The target is probable plastid-lipid-associated protein 11, chloroplastic, from Arabidopsis thaliana, possibly a single domain of it: CSIFANPAQRAKRKLLELISEEDRGLRTQKDPKKRDEIVNAIESMTVIGRSSITTDDSLSATWRLLWTTEKEQLFIIEKAGLFGTTAGDVLQVIDVNKRILNNVITFPPDGVFFVRSDIDIASPQRVNFRFNSAVLRGKNWELPLPPFGKGWFENVYMDGEIRVAKDIRGDYLIVDRAPYNWTESFV

The starting design is a 64-residue minibinder: SVREDIRSIKRILLFILAFYILRLIDAINDSKSTDEEIQEHINEVEEVIRNYKKVLRELEAKLN

Predicted complex (target, then binder):
């Protein structure tokens, strides 16, 4: 029951409802009308967040994927089950003060694809990143992988629960704050 | 166990190769990609295979 919700809360609720049945974006890939609806809702969030600083200390968190258009992440999510494993949570672990962003794709029970990056704050909403290293880790082994690239993303909206971003490739990302902190447990 | 580690890395290899192969396919299909950029993606796939073989050999050596 909504007794009263301000326009920002209504726009956020609509966005979250639109993405809730999209399987982190896998269903959206096959539905251009749904993609357009979600992108329009993202534009509403962009307007709401336009004057905010989304690169302060509150950006430091373990962020968990809710929805994306990035085909590489979606491929890994979709195909992992066909080969007897699962893609678990897909995470961005950000620490603004240490200037790091780690991308983590989990493959329970013990597998992790881990990409370490440096970041710098380019503007109130833009973060530049450069990938330093990538590894695939199992329980007692580690496979080094070529790191890939550099870029930027802009957090067009962020609050205590979610973050909405656009990146240099024109892809979108919606994440929430995980109810846990992911730590690098295999250094 | 070492045998479990060997099975684990073999199981996951396909997904990691597919990730790098997808990047290569995207580069091939992008009209703005240069031959040098495409070759860099090929080199990435080759590096994954080399590193996999090295780790696998190291694990297999522990069985003896």
């Amino acid at each position: 029951c909504s007794i009263f919700a301000n326009p920002a809360q209504r726009a956020k609720r609509k966005l979250l409802e639109l993405i809730s049945e999209e399987d982190r974006g896998l269903r959206t890939q096959k539905d251009p009308k749904k993609r357009d609806e979600i992108v329009n809702a993202i534009e509403s969030m962009t307007v709401i967040g336009r004057s905010s600083i989304t690169t302060d200390d509150s950006l430091s968190a373990t962020w968990r994927l809710l929805w994306t258009t990035e085909k590489e992440q979606l491929f890994i999510i979709e195909k992992a089950g066909l080969f007897g494993t699962t893609a678990g949570d897909v995470l961005q672990v950000i620490d603004v003060n240490k200037r790091i962003l780690n991308n983590v794709i989990t493959f329970p029970p013990d597998g992790v694809f881990f990409v370490r990056s440096d970041i710098d704050i380019a503007s109130p909403q833009r973060v530049n990143f450069r990938f330093n290293s990538a590894v695939l880790r199992g329980k007692n082994w580690e496979l080094p992988l070529p790191p890939f690239g550099k870029g930027w993303f802009e957090n067009v909206y962020m609050d205590g629960e979610i973050r909405v971003a656009k990146d240099i490739r024109g892809d979108y990302l919606i994440v929430d704050r995980a109810p846990y902190n992911w730590t690098e447990s295999f250094v | 166990s070492v045998r479990e580690d060997i099975r684990s890395i073999k199981r996951i290899l396909l997904f990691i190769l597919a990730f790098y192969i997808l990047r290569l396919i995207d580069a091939i299909n992008d009209s703005k990609s240069t031959d040098e950029e495409i070759q860099e993606h090929i080199n990435e796939v080759e590096e994954v295979i080399r590193n996999y073989k090295k780790v696998l050999r190291e694990l297999e050596a522990k069985l003896n």

One side of the target site is helical, with Phe75, Ile76 and Phe83 alongside the charged Lys71 and Glu72. Strands contribute Phe107, Phe113, Leu136 and Leu143, and loops add Trp141, Leu145, Pro146 and Phe148. The binder lays its first helix across this largely hydrophobic surface, while its second meets the stretch from Leu143 to Pro146. Throughout, residues numbered up to 64 are the binder's, and higher numbers are the target's.

All structures and effects on binding described here are computed, not measured. Each variant is built on, and compared with, the best design so far, called the reference.

The first variant is Leu14Glu + Phe15Leu + Ile25Glu. In the starting design, Leu14 touches target Phe83, Phe15 lies against Lys79, Ala80 and Phe83, and Ile25 has no lasting partner. The variant ranks lower. Leu15 keeps those neighbours and adds Ile76 and Phe107, but the binder shifts, and Asp5 and Ile12 lose Trp141. The smaller side chain at 15 may seat the helix differently, though the new charges could also contribute.

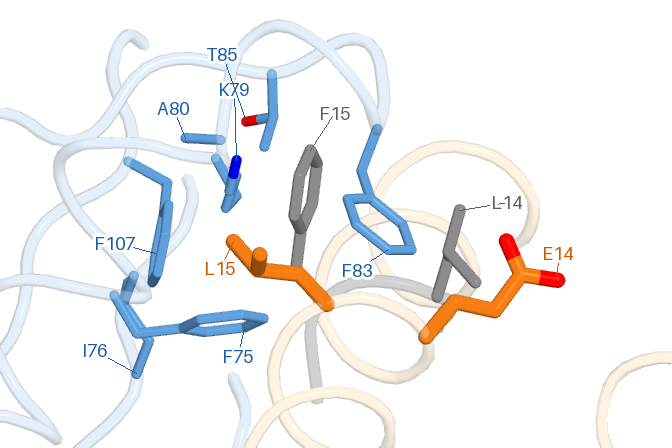
Phe15Leu and Leu14Glu near target Ile76, Lys79 and Phe83, with old side chains gray, new ones orange and target residues blue. Only one of the repeated predictions is pictured each time, with dashes for its possible hydrogen bonds; the text goes by what most predictions agree on, which may be fewer bonds.

Ile9Phe + Leu22Phe replaces two first-helix residues that rest on target Trp141 and Phe75, respectively. Ranking slightly higher, this becomes the reference. Phe9 additionally reaches Leu143, and Phe22 extends to Lys71 and Glu72. The rings probably cover more surface, but their contributions cannot be separated.

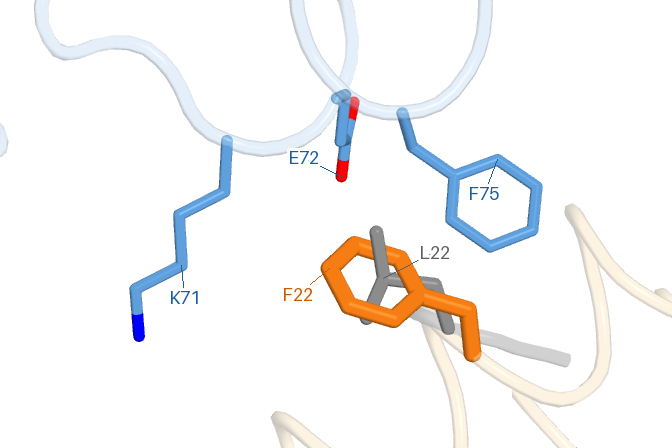
Leu22Phe beside target Lys71, Glu72 and Phe75.

Next is Arg11Lys + Ile12Leu + Glu44Leu. Arg11 touches target Phe83 and hydrogen-bonds to its backbone, Ile12 meets Leu136 and Trp141, and Glu44, on the second helix, lies against Pro146. The variant ranks higher, and all three edits are carried forward. Lys11 bonds to the backbone of Gly84, Leu12 adds Thr85 and Phe107, and Leu44 stays on Pro146. A closer fit around the Gly84 loop is a plausible cause, although no edit is isolated.

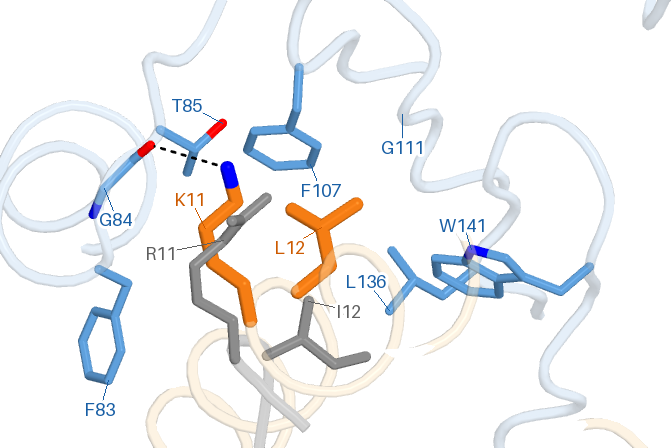
Ile12Leu and Arg11Lys among target Phe83, Gly84, Thr85, Phe107 and Trp141.

Phe15Ile + Tyr20Met + Val55His alters both helices. In the reference, Phe15 sits among target Ile76, Lys79, Ala80, Phe83 and Phe107. Tyr20 touches Leu145, Pro146 and Phe148 and hydrogen-bonds to the Pro146 backbone, while Val55 meets Leu143. The result ranks lower. Ile15 loses Ile76 and Lys79, Met20 keeps only Phe148, and His55 remains beside Leu143. Reduced packing and the missing hydrogen bond are likely costs.

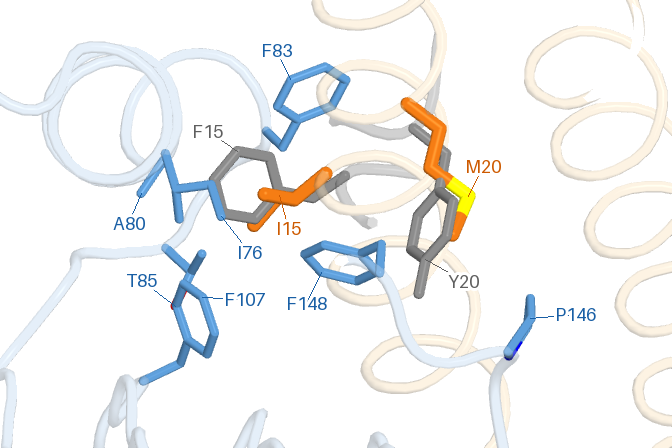
Phe15Ile and Tyr20Met with target Ile76, Phe83, Phe107, Pro146 and Phe148.

In Ser8Phe + Phe15Ile + Arg23Tyr, the outgoing Ser8 only grazes target Trp141, Phe15 occupies its hydrophobic pocket, and Arg23 touches Phe148 and forms a salt bridge with Glu72. This combination ranks below the reference. Phe8 finds Phe107 and Gly111, but Ile15 loses Phe107, and Tyr23 offers Glu72 a hydrogen bond in place of the charge pair. The new packing apparently fails to offset these losses.

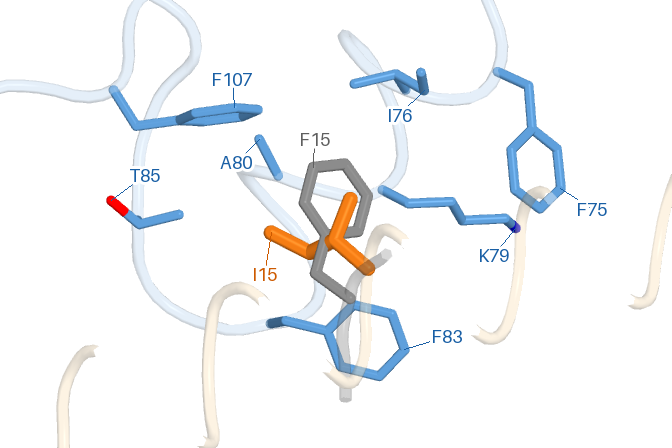
Phe15Ile surrounded by target Ile76, Lys79, Ala80, Phe83 and Phe107.

Asp5Met + Phe22Arg acts at opposite ends of the site. Asp5 hydrogen-bonds to target Asn140 and, through its backbone, to Trp141, while Phe22 covers Lys71, Glu72 and Phe75. The pair ranks far lower. Met5 touches the same residues without the hydrogen bonds, Arg22 retains only Phe75, and Lys11 loses Phe83 and Gly84. Both the lost polar anchors and a positive charge near Lys71 could be responsible.

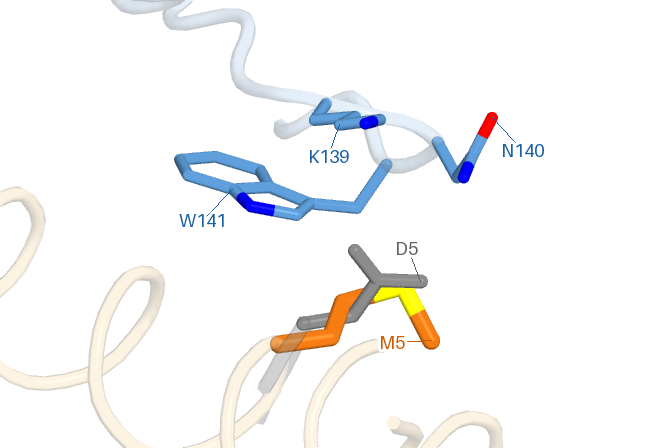
Asp5Met next to target Lys139, Asn140 and Trp141.

Leu44Gln changes a single second-helix residue that leans on target Pro146. The ranking is essentially unchanged, and the reference keeps leucine. Gln44 makes the same contact, which suggests that this position does not need a strictly hydrophobic side chain.

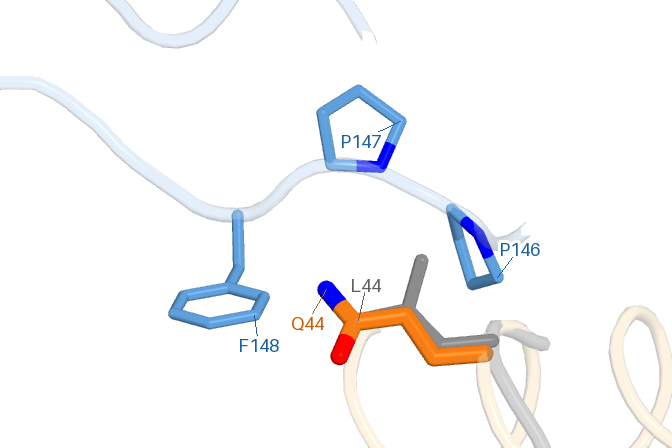
Leu44Gln alongside target Pro146, Pro147 and Phe148.

Consider Phe9Tyr + Phe22Val + Arg23Phe. Phe9 rests on target Trp141 and Leu143, Phe22 spans Lys71, Glu72 and Phe75, and Arg23 pairs with Glu72. This variant falls far below the reference. Tyr9 preserves its contacts, but Val22 reaches only Phe75, and Phe23 touches Glu72 and Phe75 with no salt bridge. Lys11 also lets go of Gly84. Shrinking residue 22 while depriving Glu72 of its countercharge probably accounts for much of the drop.

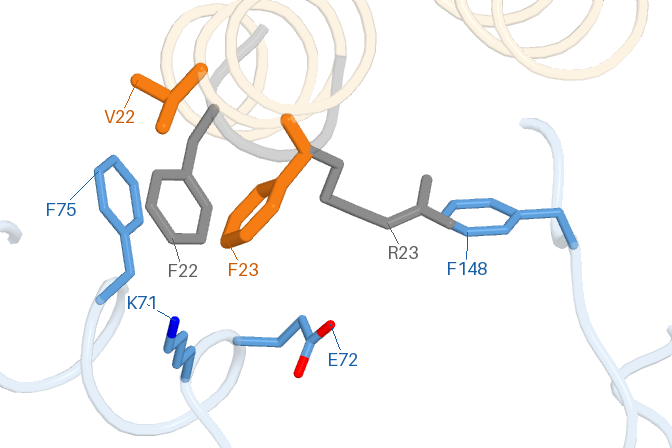
Arg23Phe and Phe22Val facing target Lys71, Glu72, Phe75 and Phe148.

Phe15Asn + Phe19Lys + Tyr20Leu replaces three rings on the first helix. Phe15 fills the pocket by target Phe83, Phe19 contacts Glu72, Phe75, Ile76, Phe113 and Phe148, and Tyr20 holds the Pro146 loop. The variant ranks far lower. It cannot be placed reliably on the target, so its contacts are unknown. Burying an amide and a charge among nonpolar residues is expected to be costly, since both must give up water.

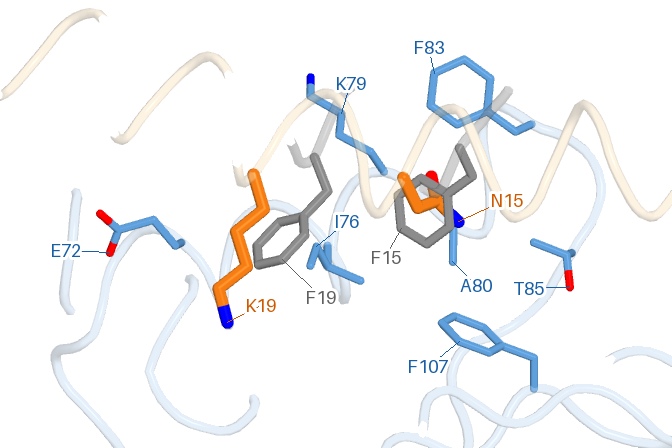
Phe15Asn and Phe19Lys with target Glu72, Ile76, Phe83 and Phe107.

Phe15Trp + Asn51Ile edits the same pocket residue together with Asn51, which hydrogen-bonds from the second helix to the backbone of target Pro144. A far lower ranking follows. Trp15 bonds to the Ile76 backbone and reaches Phe113, but Phe19 loses Phe113 and Tyr20 loses Leu145. Ile51 touches Leu143 and Leu145 without the hydrogen bond. The larger ring may displace its neighbours, and the missing bond may add to the penalty.

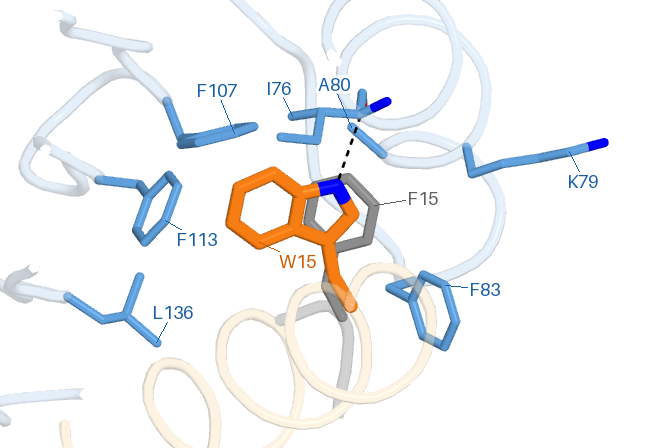
Phe15Trp amid target Ile76, Ala80, Phe83, Phe107 and Phe113.

Phe19Tyr + Arg23Val changes two residues that both touch target Glu72 and Phe148, with Arg23 supplying the salt bridge. It ranks lower. Tyr19 keeps all the partners of Phe19, whereas Val23 keeps only Phe148, and binder Asp26 now lies close to Glu72. Removing the arginine seems to exchange attraction for repulsion between two acids, although burying the new hydroxyl could matter too.

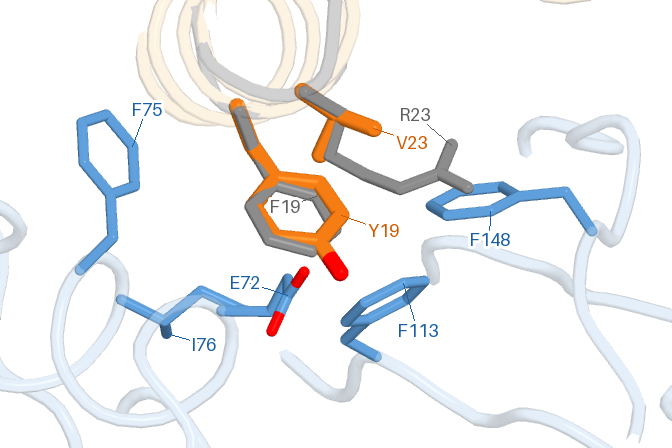
Phe19Tyr and Arg23Val near target Glu72, Phe75, Phe113 and Phe148.

In Leu12Glu + Leu14Glu + Phe22Tyr, the outgoing Leu12 touches target Thr85, Phe107, Leu136 and Trp141, Leu14 touches Phe83, and Phe22 covers Lys71, Glu72 and Phe75. The variant ranks about level with the reference and is not adopted. Glu12 loses Phe107 but hydrogen-bonds to Thr85, Glu14 stays on Phe83, and Tyr22 retains only Phe75. The new bond may balance the lost packing. Tolerance of Glu14 here also hints that the first variant suffered from its other edits.

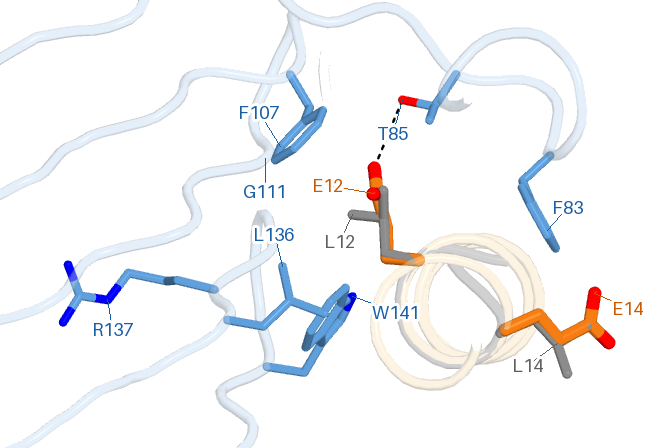
Leu12Glu and Leu14Glu beside target Phe83, Thr85, Leu136 and Trp141.

Lys62Tyr lies near the end of the second helix, where the lysine just brushes target Asn140. This single edit ranks lower. Tyr62 finds no consistent partner, and elsewhere Tyr20 loses Leu145 while Leu13 and Asn51 gain Leu143. These scattered changes do not clearly explain the result.

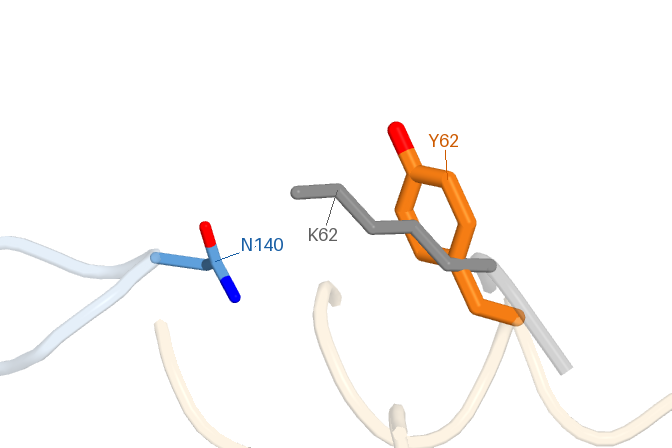
Lys62Tyr and target Asn140.

Phe15Gln + Asn51Tyr returns to the ring in the target's Phe83 pocket and the asparagine bonded to Pro144. The pair ranks below the reference. Gln15 hydrogen-bonds to Thr85 but loses Ile76 and Lys79, and Tyr51 trades the Pro144 bond for contact with Leu143. Lys11 loses its bond to Gly84 as well. The new polar contact is probably too little compensation.

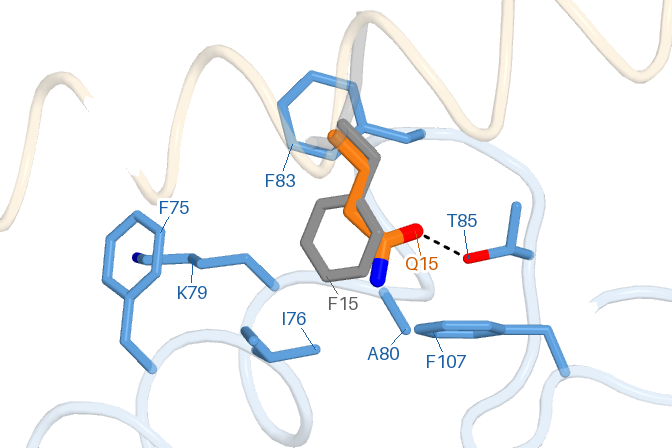
Phe15Gln among target Ile76, Lys79, Phe83, Thr85 and Phe107.

Leu13Gly removes a first-helix side chain that only skims target Leu136 and Leu143. The variant ranks far higher and becomes the reference. Gly13 is just as marginal a partner for those residues, so the contacts do not explain the gain. Glycine usually destabilizes a helix, but here the space it frees might let neighbouring residues settle more comfortably against the target.

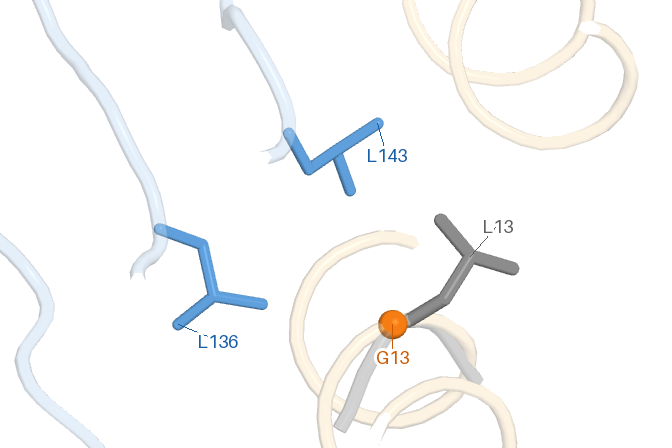
Leu13Gly opposite target Leu136 and Leu143.

The best design overall carries Ile9Phe + Arg11Lys + Ile12Leu + Leu13Gly + Leu22Phe + Glu44Leu. It ranks far higher than the start, with a confidently predicted interface: SVREDIRSFKKLGLFILAFYIFRLIDAINDSKSTDEEIQEHINLVEEVIRNYKKVLRELEAKLN

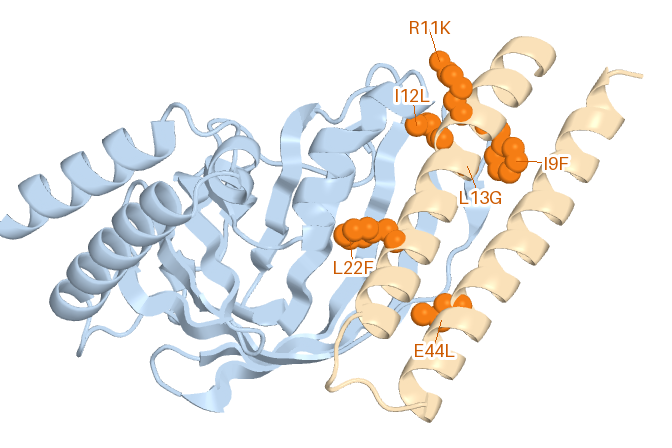
The final complex, with the target pale blue, the binder pale orange and side chains that differ from the start as orange spheres.

For this target, the predictions favor a helix with an aromatic centre: Phe15 in the pocket by target Phe83 and Phe107, Phe19 against Ile76 and Phe113, and Tyr20 bonded to the Pro146 backbone. Every variant replacing Phe15 ranks lower, although each also carries other edits. Rings at binder positions 9 and 22 together add a little, and glycine over leucine at 13 is the one gain traced to a single edit.

Around that centre, the predictions favor polar anchors: binder Arg23 and Asp26 paired with target Glu72 and Lys71, Asp5 bonded to Asn140, and Lys11 and Asn51 bonded to the backbones of Gly84 and Pro144. Position 44 accepts glutamine, and positions 12 and 14 tolerate glutamate in one combination. The patterns to avoid, judged from combined edits, are polar or resized side chains in the aromatic centre, valine or arginine at 22, an uncharged residue at 23, and giving up the hydrogen bonds at 5 and 51 for hydrophobic contact.